The target is lactoylglutathione lyase from Paenibacillus.

Target sequence: MEYKRVKYIENIQIPVRNLEQSVSWYEQHLGFRLKGYGNDSLAFLQLNETSHINLWQTDDDTTINFSRNGELMPAFVMVTEHMDRLHEDLRKGEATIVRYSDEGFAKGLTFLDPNGNVLLVLEYKG

Starting minibinder, 88 residues: SEGDTPAEKEVKKKRALRLLQGRAWWFAQEHPEKSEEISELALAVVDRFNLDVDFDEIEAFLNSDITVDEFLEFLRELKAELEALEAQ

Computed backbone of the complex, before any changes:
């Protein structure tokens, strides 16, 4: 068996201000499925067999974002095959959309969850 | 590369395309003044991408420390190569 120091990324941890509100938002808008609660401050969500997130309720304004040249950046990137529909559904759900662009080779959608976490979804052409 | 099955070539093709589209996305975000040219060239390459190019060479380049100008020249050269293959 080959020595692999790290086998895979188990999940991404996301700070949230209101756990149950955020679970509902991630289920409704991004299609995650609640697997269960670890405690009063922790929810386990799954998108597919390999894509998992944990939502951690916090009592502060912390986000997953990092700053680069004064601009808030998403900590991770997601992919869709239904960008136009996702964009319209997020717009109708009154999500804060930062930018939506079609570059030909890909479409990109940057938006916020209810907690101010910056999210990026791409749709690759082809 | 020599000896790859058609299925292995399709995997390499998809991996190379995703690397190319990823570098194009971030170069375009970081260089707004060049974004139209990046997008035009990247789209042209994506639309013509096929099994006859050297995927290993393309991946090696895309994983290296390159400037936006080096990326643009790479796209121009790859587009020209793909157009020449299409004309055969």
């Amino acid at each position: 068996m080959e020595y692999k120091r790290v086998k895979y990324i188990e999940n991404i941890q996301i700070p949230v201000r209101n756990l149950e509100q955020s679970v509902s938002w991630y289920e409704q808008h991004l299609g995650f499925r609640l697997k269960g609660y670890g405690n009063d401050s922790l929810a386990f969500l799954q998108l597919n067999e390999t894509s998992h997130i944990n939502l951690w309720q916090t009592d502060d304004d912390t986000t997953i974002n990092f700053s680069r040249n004064g601009e808030l950046m998403p900590a991770f990137v997601m992919v869709t095959e239904h960008m136009d529909r996702l964009h319209e559904d997020l717009r109708k759900g009154e999500a804060t959309i930062v930018r939506y662009s079609d570059e030909g080779f890909a479409k990109g959608l940057t938006f916020l969850d209810p907690n101010g976490n910056v999210l990026l979804v791409l749709e690759y052409k082809g | 590369s020599e000896g790859d099955t058609p299925a292995e070539k399709e995997v390499k093709k998809k991996r190379a395309l995703r690397l190319l589209q990823g570098r194009a996305w971030w170069f375009a975000q970081e260089h707004p003044e060049k974004s139209e040219e990046i997008s035009e060239l990247a789209l042209a390459v994506v639309d013509r991408f096929n099994l006859d190019v050297d995927f290993d060479e393309i991946e090696a380049f895309l994983n290296s420390d390159i400037t936006v100008d080096e990326f643009l020249e790479f796209l121009r050269e790859l587009k020209a190569e793909l157009e020449a293959l299409e004309a055969q």

All structures and changes in binding described here are computed predictions, not measurements.

What does A28L, in the binder's first helix, do to binding? Predicted binding is stronger, and this variant becomes the working design. Alanine has no consistent contact with the target, whereas leucine reaches target E103 and F105. Binder S39 stops packing against those same residues, but the longer nonpolar side chain at 28 probably covers them well enough to outweigh that loss.

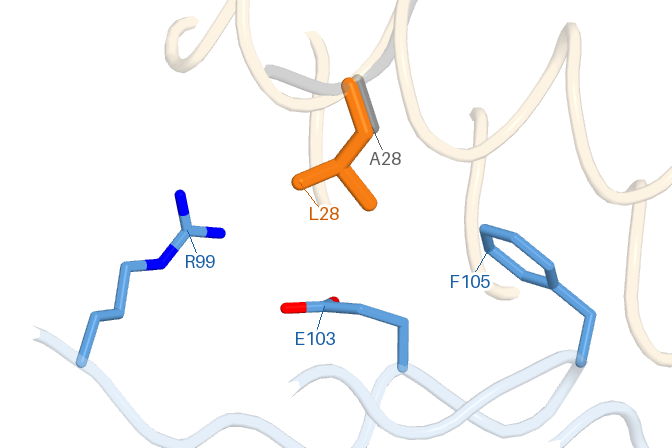
A28L is shown with target R99, E103 and F105, with the old side chain in gray, the new one in orange and target residues in blue. Dashes in these pictures mark polar contacts in a single prediction; a bond that most other predictions lack is treated as absent in the text.

How does W25L+L28Y+E30V, all in the first helix, compare? It is computed to be strongly unfavorable. In the working design, W25 lies across target E103, F105, K107, G108 and L122, L28 touches target E103 and F105, and E30 forms a salt bridge with target R68. The variant has no reliable modelled placement. Losing the broad ring, crowding position 28 or removing the charge could each contribute.

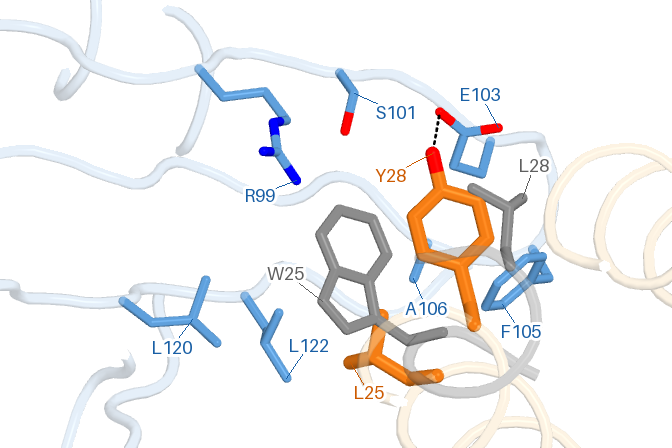
W25L and L28Y are shown near target E103, F105 and L122.

What about Q21A+W25Y+E30Q, on the same helix? Predicted binding is much weaker, and the binder's position becomes uncertain. Binder Q21 normally hydrogen-bonds to the backbone of target F105 and K125, which an alanine side chain cannot do. Tyrosine also offers less surface than tryptophan, and glutamine cannot form the salt bridge to target R68, so there are several plausible causes.

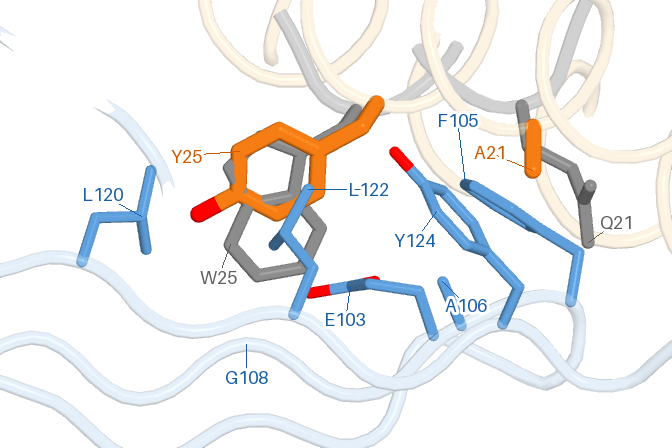
W25Y and Q21A appear with target F105, L122 and Y124.

Does L43S, in the second helix, change anything? It is computed to be about neutral, so the working design keeps leucine. L43 rests against target G104 and K125. Serine retains the G104 contact and hydrogen-bonds to the backbone of target E103 and F105. The new polar bonds seem to make up for the lost packing.

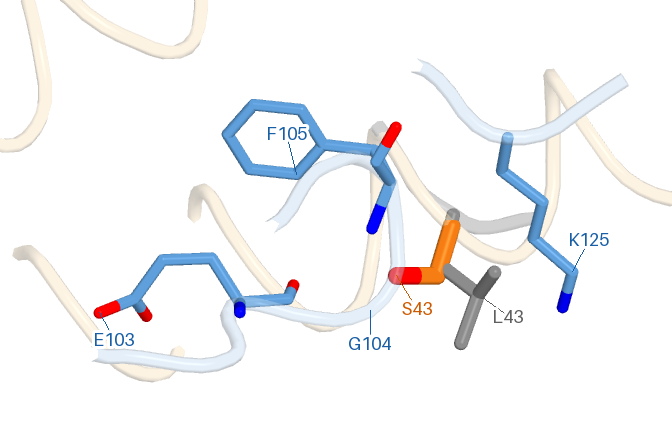
L43S is shown beside target E103, G104, F105 and K125.

What follows from A42L+L43V+V46E in the second helix? The combination is expected to hurt badly. Beforehand, binder A42 touches target F105, while binder L43 and V46 lie against target K125. No dependable complex emerges for the variant. Leucine may be too large at 42, and any attraction between the new glutamate and target K125 appears insufficient to offset the changes.

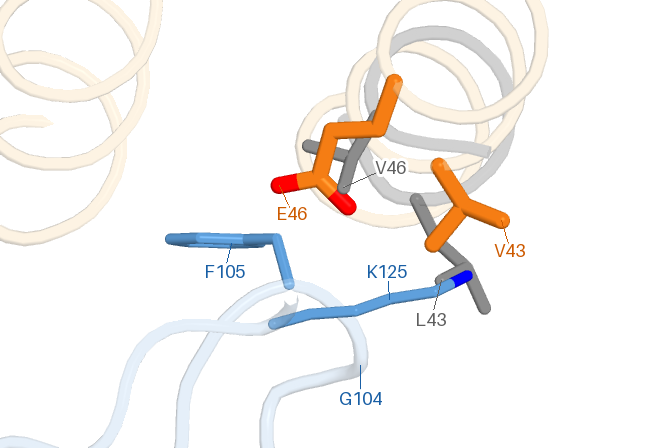
L43V and V46E are drawn with target G104, F105 and K125.

How does Q21G+W25Y+L43I fare? Predicted binding is far weaker, with no trustworthy arrangement of the two chains. Glycine removes the side chain that bonds to the target backbone and may also loosen the first helix. This variant shares W25Y and the loss of binder Q21 with an earlier one, which casts suspicion on both changes without separating them.

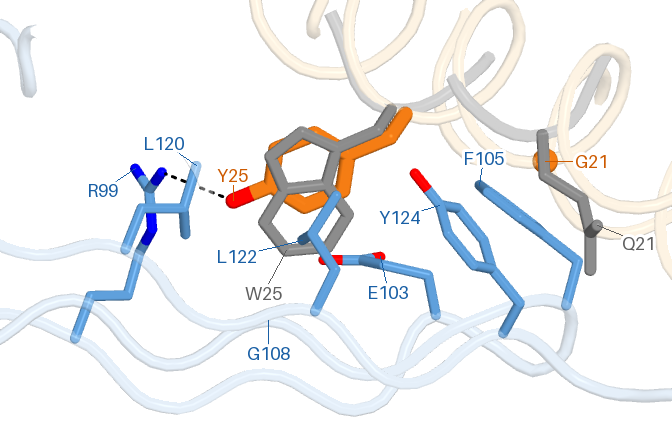
W25Y and Q21G are shown near target F105, G108 and Y124.

What is the effect of L28R+V46M, one edit in each helix? It is computed to be highly unfavorable, and the new contacts cannot be assigned. Arginine might seem a partner for target E103, but it replaces a leucine that also covers the nonpolar ring of target F105. A charge may fit poorly there, or methionine may disturb the packing that binder V46 provides against target K125.

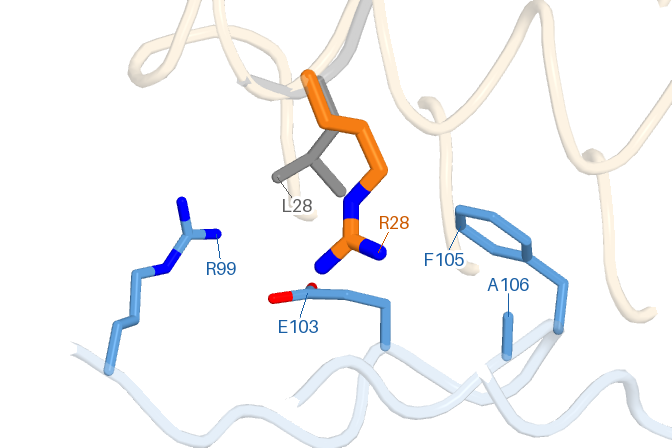
L28R, overlaid on the working design's pose, is shown with target R99, E103, F105 and A106.

Where does L28N+A42W+L43H leave the design? Predicted binding is much weaker, and no clear binding geometry is found. Binder L28 and A42 both touch target F105, and binder L43 meets target G104 next door. Making the leucine positions more polar while putting a large ring at 42 plausibly spoils the fit around this target loop.

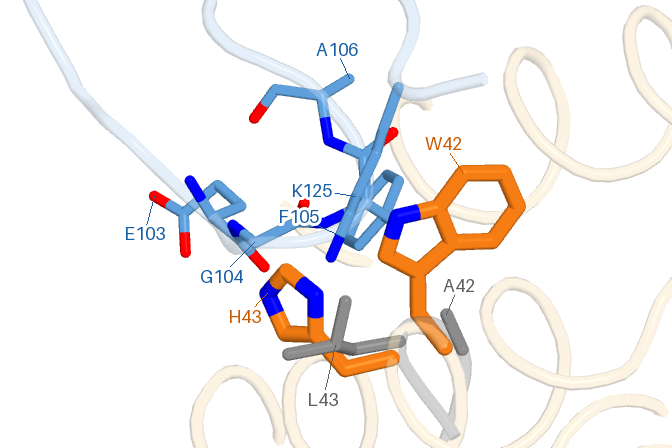
L43H and A42W, overlaid on the working design's pose, appear with target G104, F105 and K125.

What happens with W26Q alone, in the first helix? The edit is expected to hurt. Tryptophan sits against target M73 and L120, whereas glutamine makes no lasting contact. Binder W25 picks up target A106, but apparently this does not compensate. With only one edit involved, the result suggests that this hydrophobic patch is better served by a large nonpolar ring than by an amide.

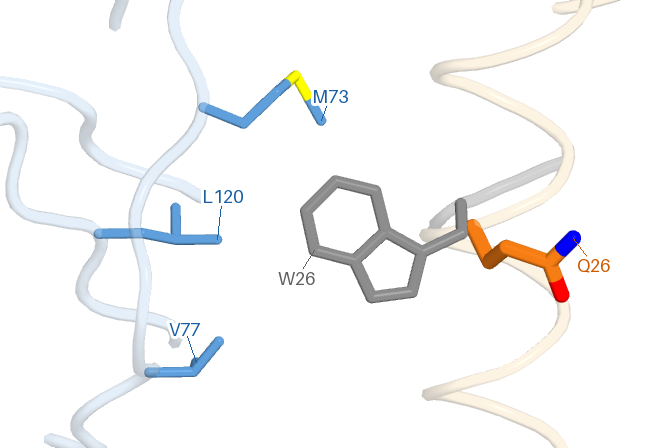
W26Q is shown with target M73, V77 and L120.

How does the first helix take A24I+L28W? The pair is computed to be very unfavorable, leaving the binder without a reliable placement. Binder A24 and L28 already touch target F105, and both edits add bulk, so crowding is a reasonable guess. The earlier gain from lengthening residue 28 need not extend to still larger side chains.

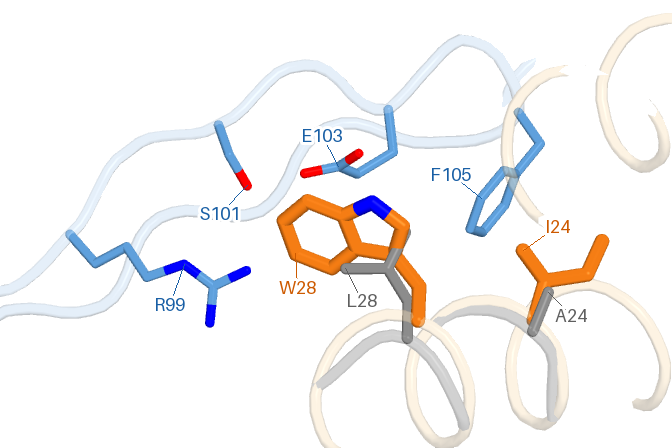
L28W and A24I, overlaid on the working design's pose, are drawn with target R99, S101, E103 and F105.

What does R18A+A24E+S39N do across the two helices? Predicted binding is far weaker, and the modelled complex is too uncertain to interpret. In the working design, R18 leans on target Y124, A24 meets target F105, and S39 hydrogen-bonds to target E103. Shortening residue 18, placing a charge beside the phenyl ring and altering the hydrogen-bond geometry are all possible costs.

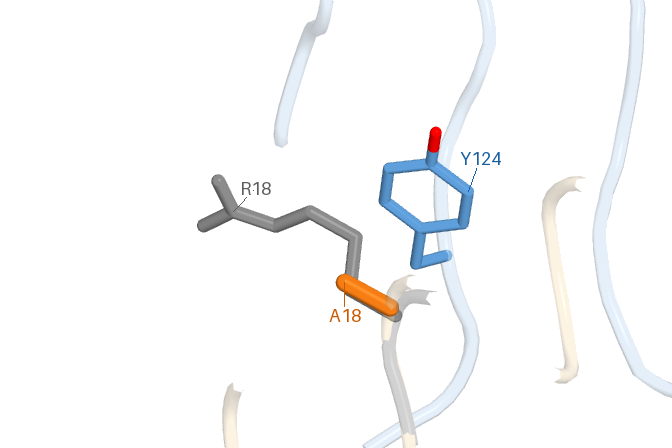
R18A, overlaid on the working design's pose, is shown beside target Y124.

And S39H+A42W, both in the second helix? These edits are expected to hurt greatly, and they yield no credible bound structure. Rings replace small side chains facing target E103 and F105. Both variants containing A42W fare poorly, consistent with limited room at 42, although neither tests that edit alone.

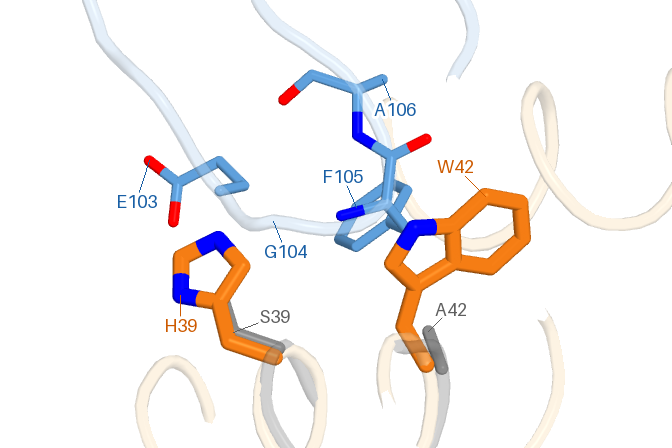
S39H and A42W, overlaid on the working design's pose, appear with target E103, G104, F105 and A106.

What comes of L17F+Q21K+L43M? It is computed to be strongly unfavorable, with the binder's placement unresolved. Binder L17, in the first helix, has no persistent target contact, and position 43 has already tolerated serine. That makes Q21K a natural suspect, since lysine cannot both donate and accept hydrogen bonds as glutamine does, but the other edits cannot be cleared.

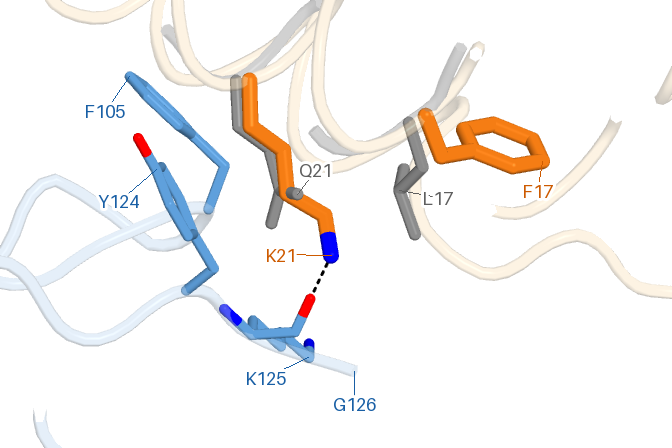
Q21K and L17F are shown with target F105, Y124, K125 and G126.

How does G22H+E30D, in the first helix, compare? Predicted binding is stronger, and both edits enter the working design. Glycine only grazes target Y124, while histidine lies against it and forms a hydrogen bond. Aspartate preserves the salt bridge to target R68. Elsewhere, binder L17 gains contact with target G126, binder W25 reaches target A106, and binder Q21 exchanges its backbone bond with target F105 for one with G126. Histidine's polar ring seems well suited to a tyrosine, though the two edits are not tested separately.

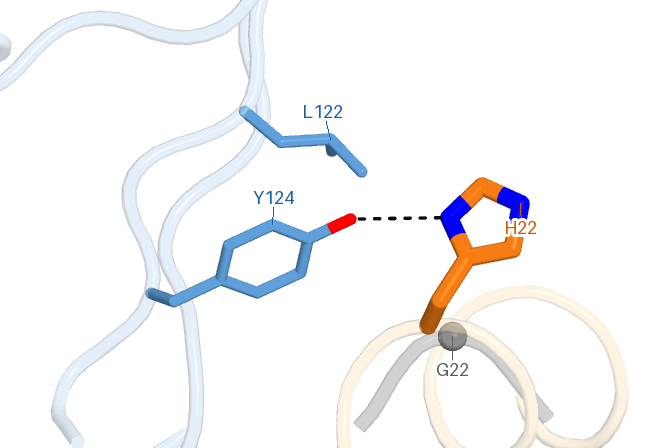
G22H is drawn with target L122 and Y124.

What is the result of S39R+L51Q+I66Y, spanning the second helix and loop positions? It is computed to be favorable, and all three edits are carried forward. Serine's hydrogen bond to the backbone of target E103 gives way to an arginine that lies along E103 and forms a salt bridge with it. Binder positions 51 and 66 have no stable target contact before or after. Charge pairing is a likely explanation, but the loop edits could contribute indirectly.

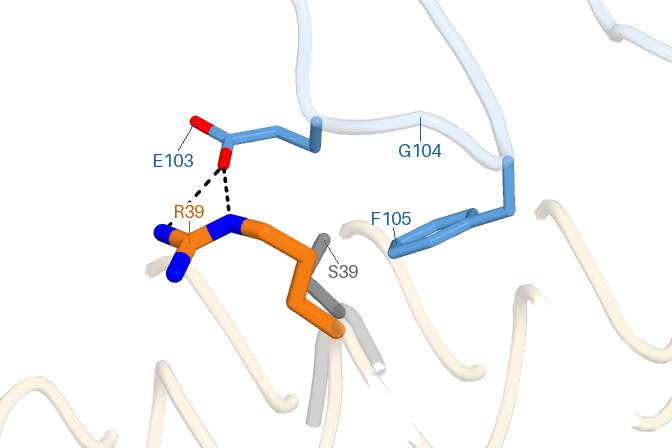
S39R is shown beside target E103, G104 and F105.

What does A24F do on its own, in the first helix? Predicted binding is much weaker, so alanine stays. Phenylalanine still touches target F105, while binder Q21 loses its packing on that residue and binder W25 gains it. These modest shifts do not explain so large a drop. Tight space is one possibility, consistent with the variants containing A24I and A24E.

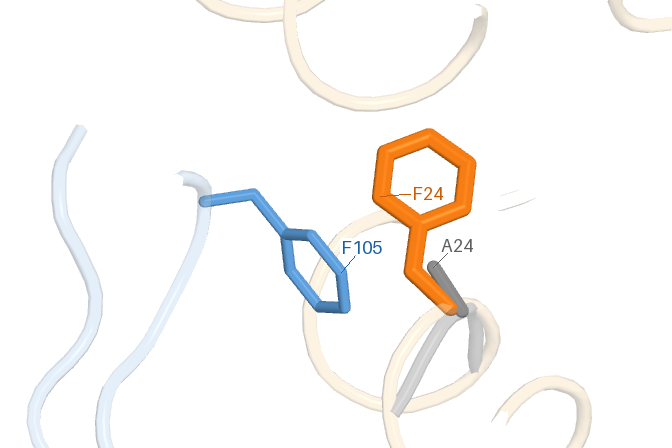
A24F is shown with target F105.

The best design overall carries G22H+A28L+E30D+S39R+L51Q+I66Y. Its predicted binding is far stronger than that of the starting design, and its interface is modelled with confidence.

Final sequence: SEGDTPAEKEVKKKRALRLLQHRAWWFLQDHPEKSEEIRELALAVVDRFNQDVDFDEIEAFLNSDYTVDEFLEFLRELKAELEALEAQ

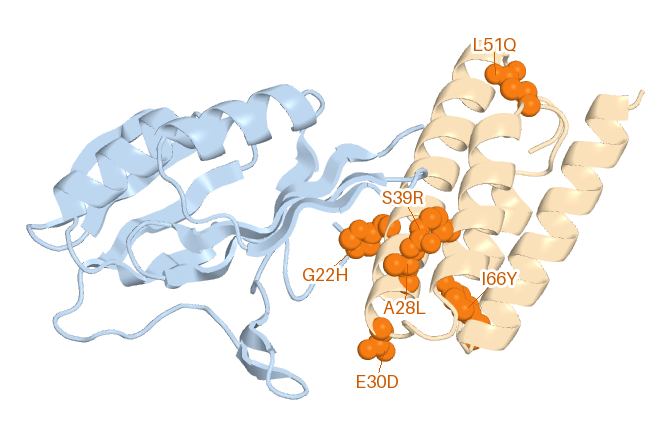
The whole final complex shows the target in pale blue and the binder in pale orange, with side chains that differ from the start as orange spheres.

The predictions favor a binder that fits closely around the target's E103 to F105 loop and reaches Y124 to G126. On the binder's first helix, that means an amide at Q21 for backbone hydrogen bonds, a broad aromatic ring at W25, another at W26 for target M73 and L120, and a medium-sized nonpolar side chain at L28. Binder R18 and H22 cover target Y124, with binder L17 against target G126. Single edits support A24, W26 and L28 directly, whereas the case for the others rests on contacts and combined edits.

Complementary charges complete the favored interface: binder R39 pairs with target E103, an acid at binder position 30 with target R68, and binder D47 with target K125, which binder V46 also touches. Binder position 43 accepts either leucine or serine. The predictions argue against bulk at binder position 24 and probably 42, both facing target F105, against trading W26 for a smaller polar residue, and against combinations that give up Q21, W25 or L28.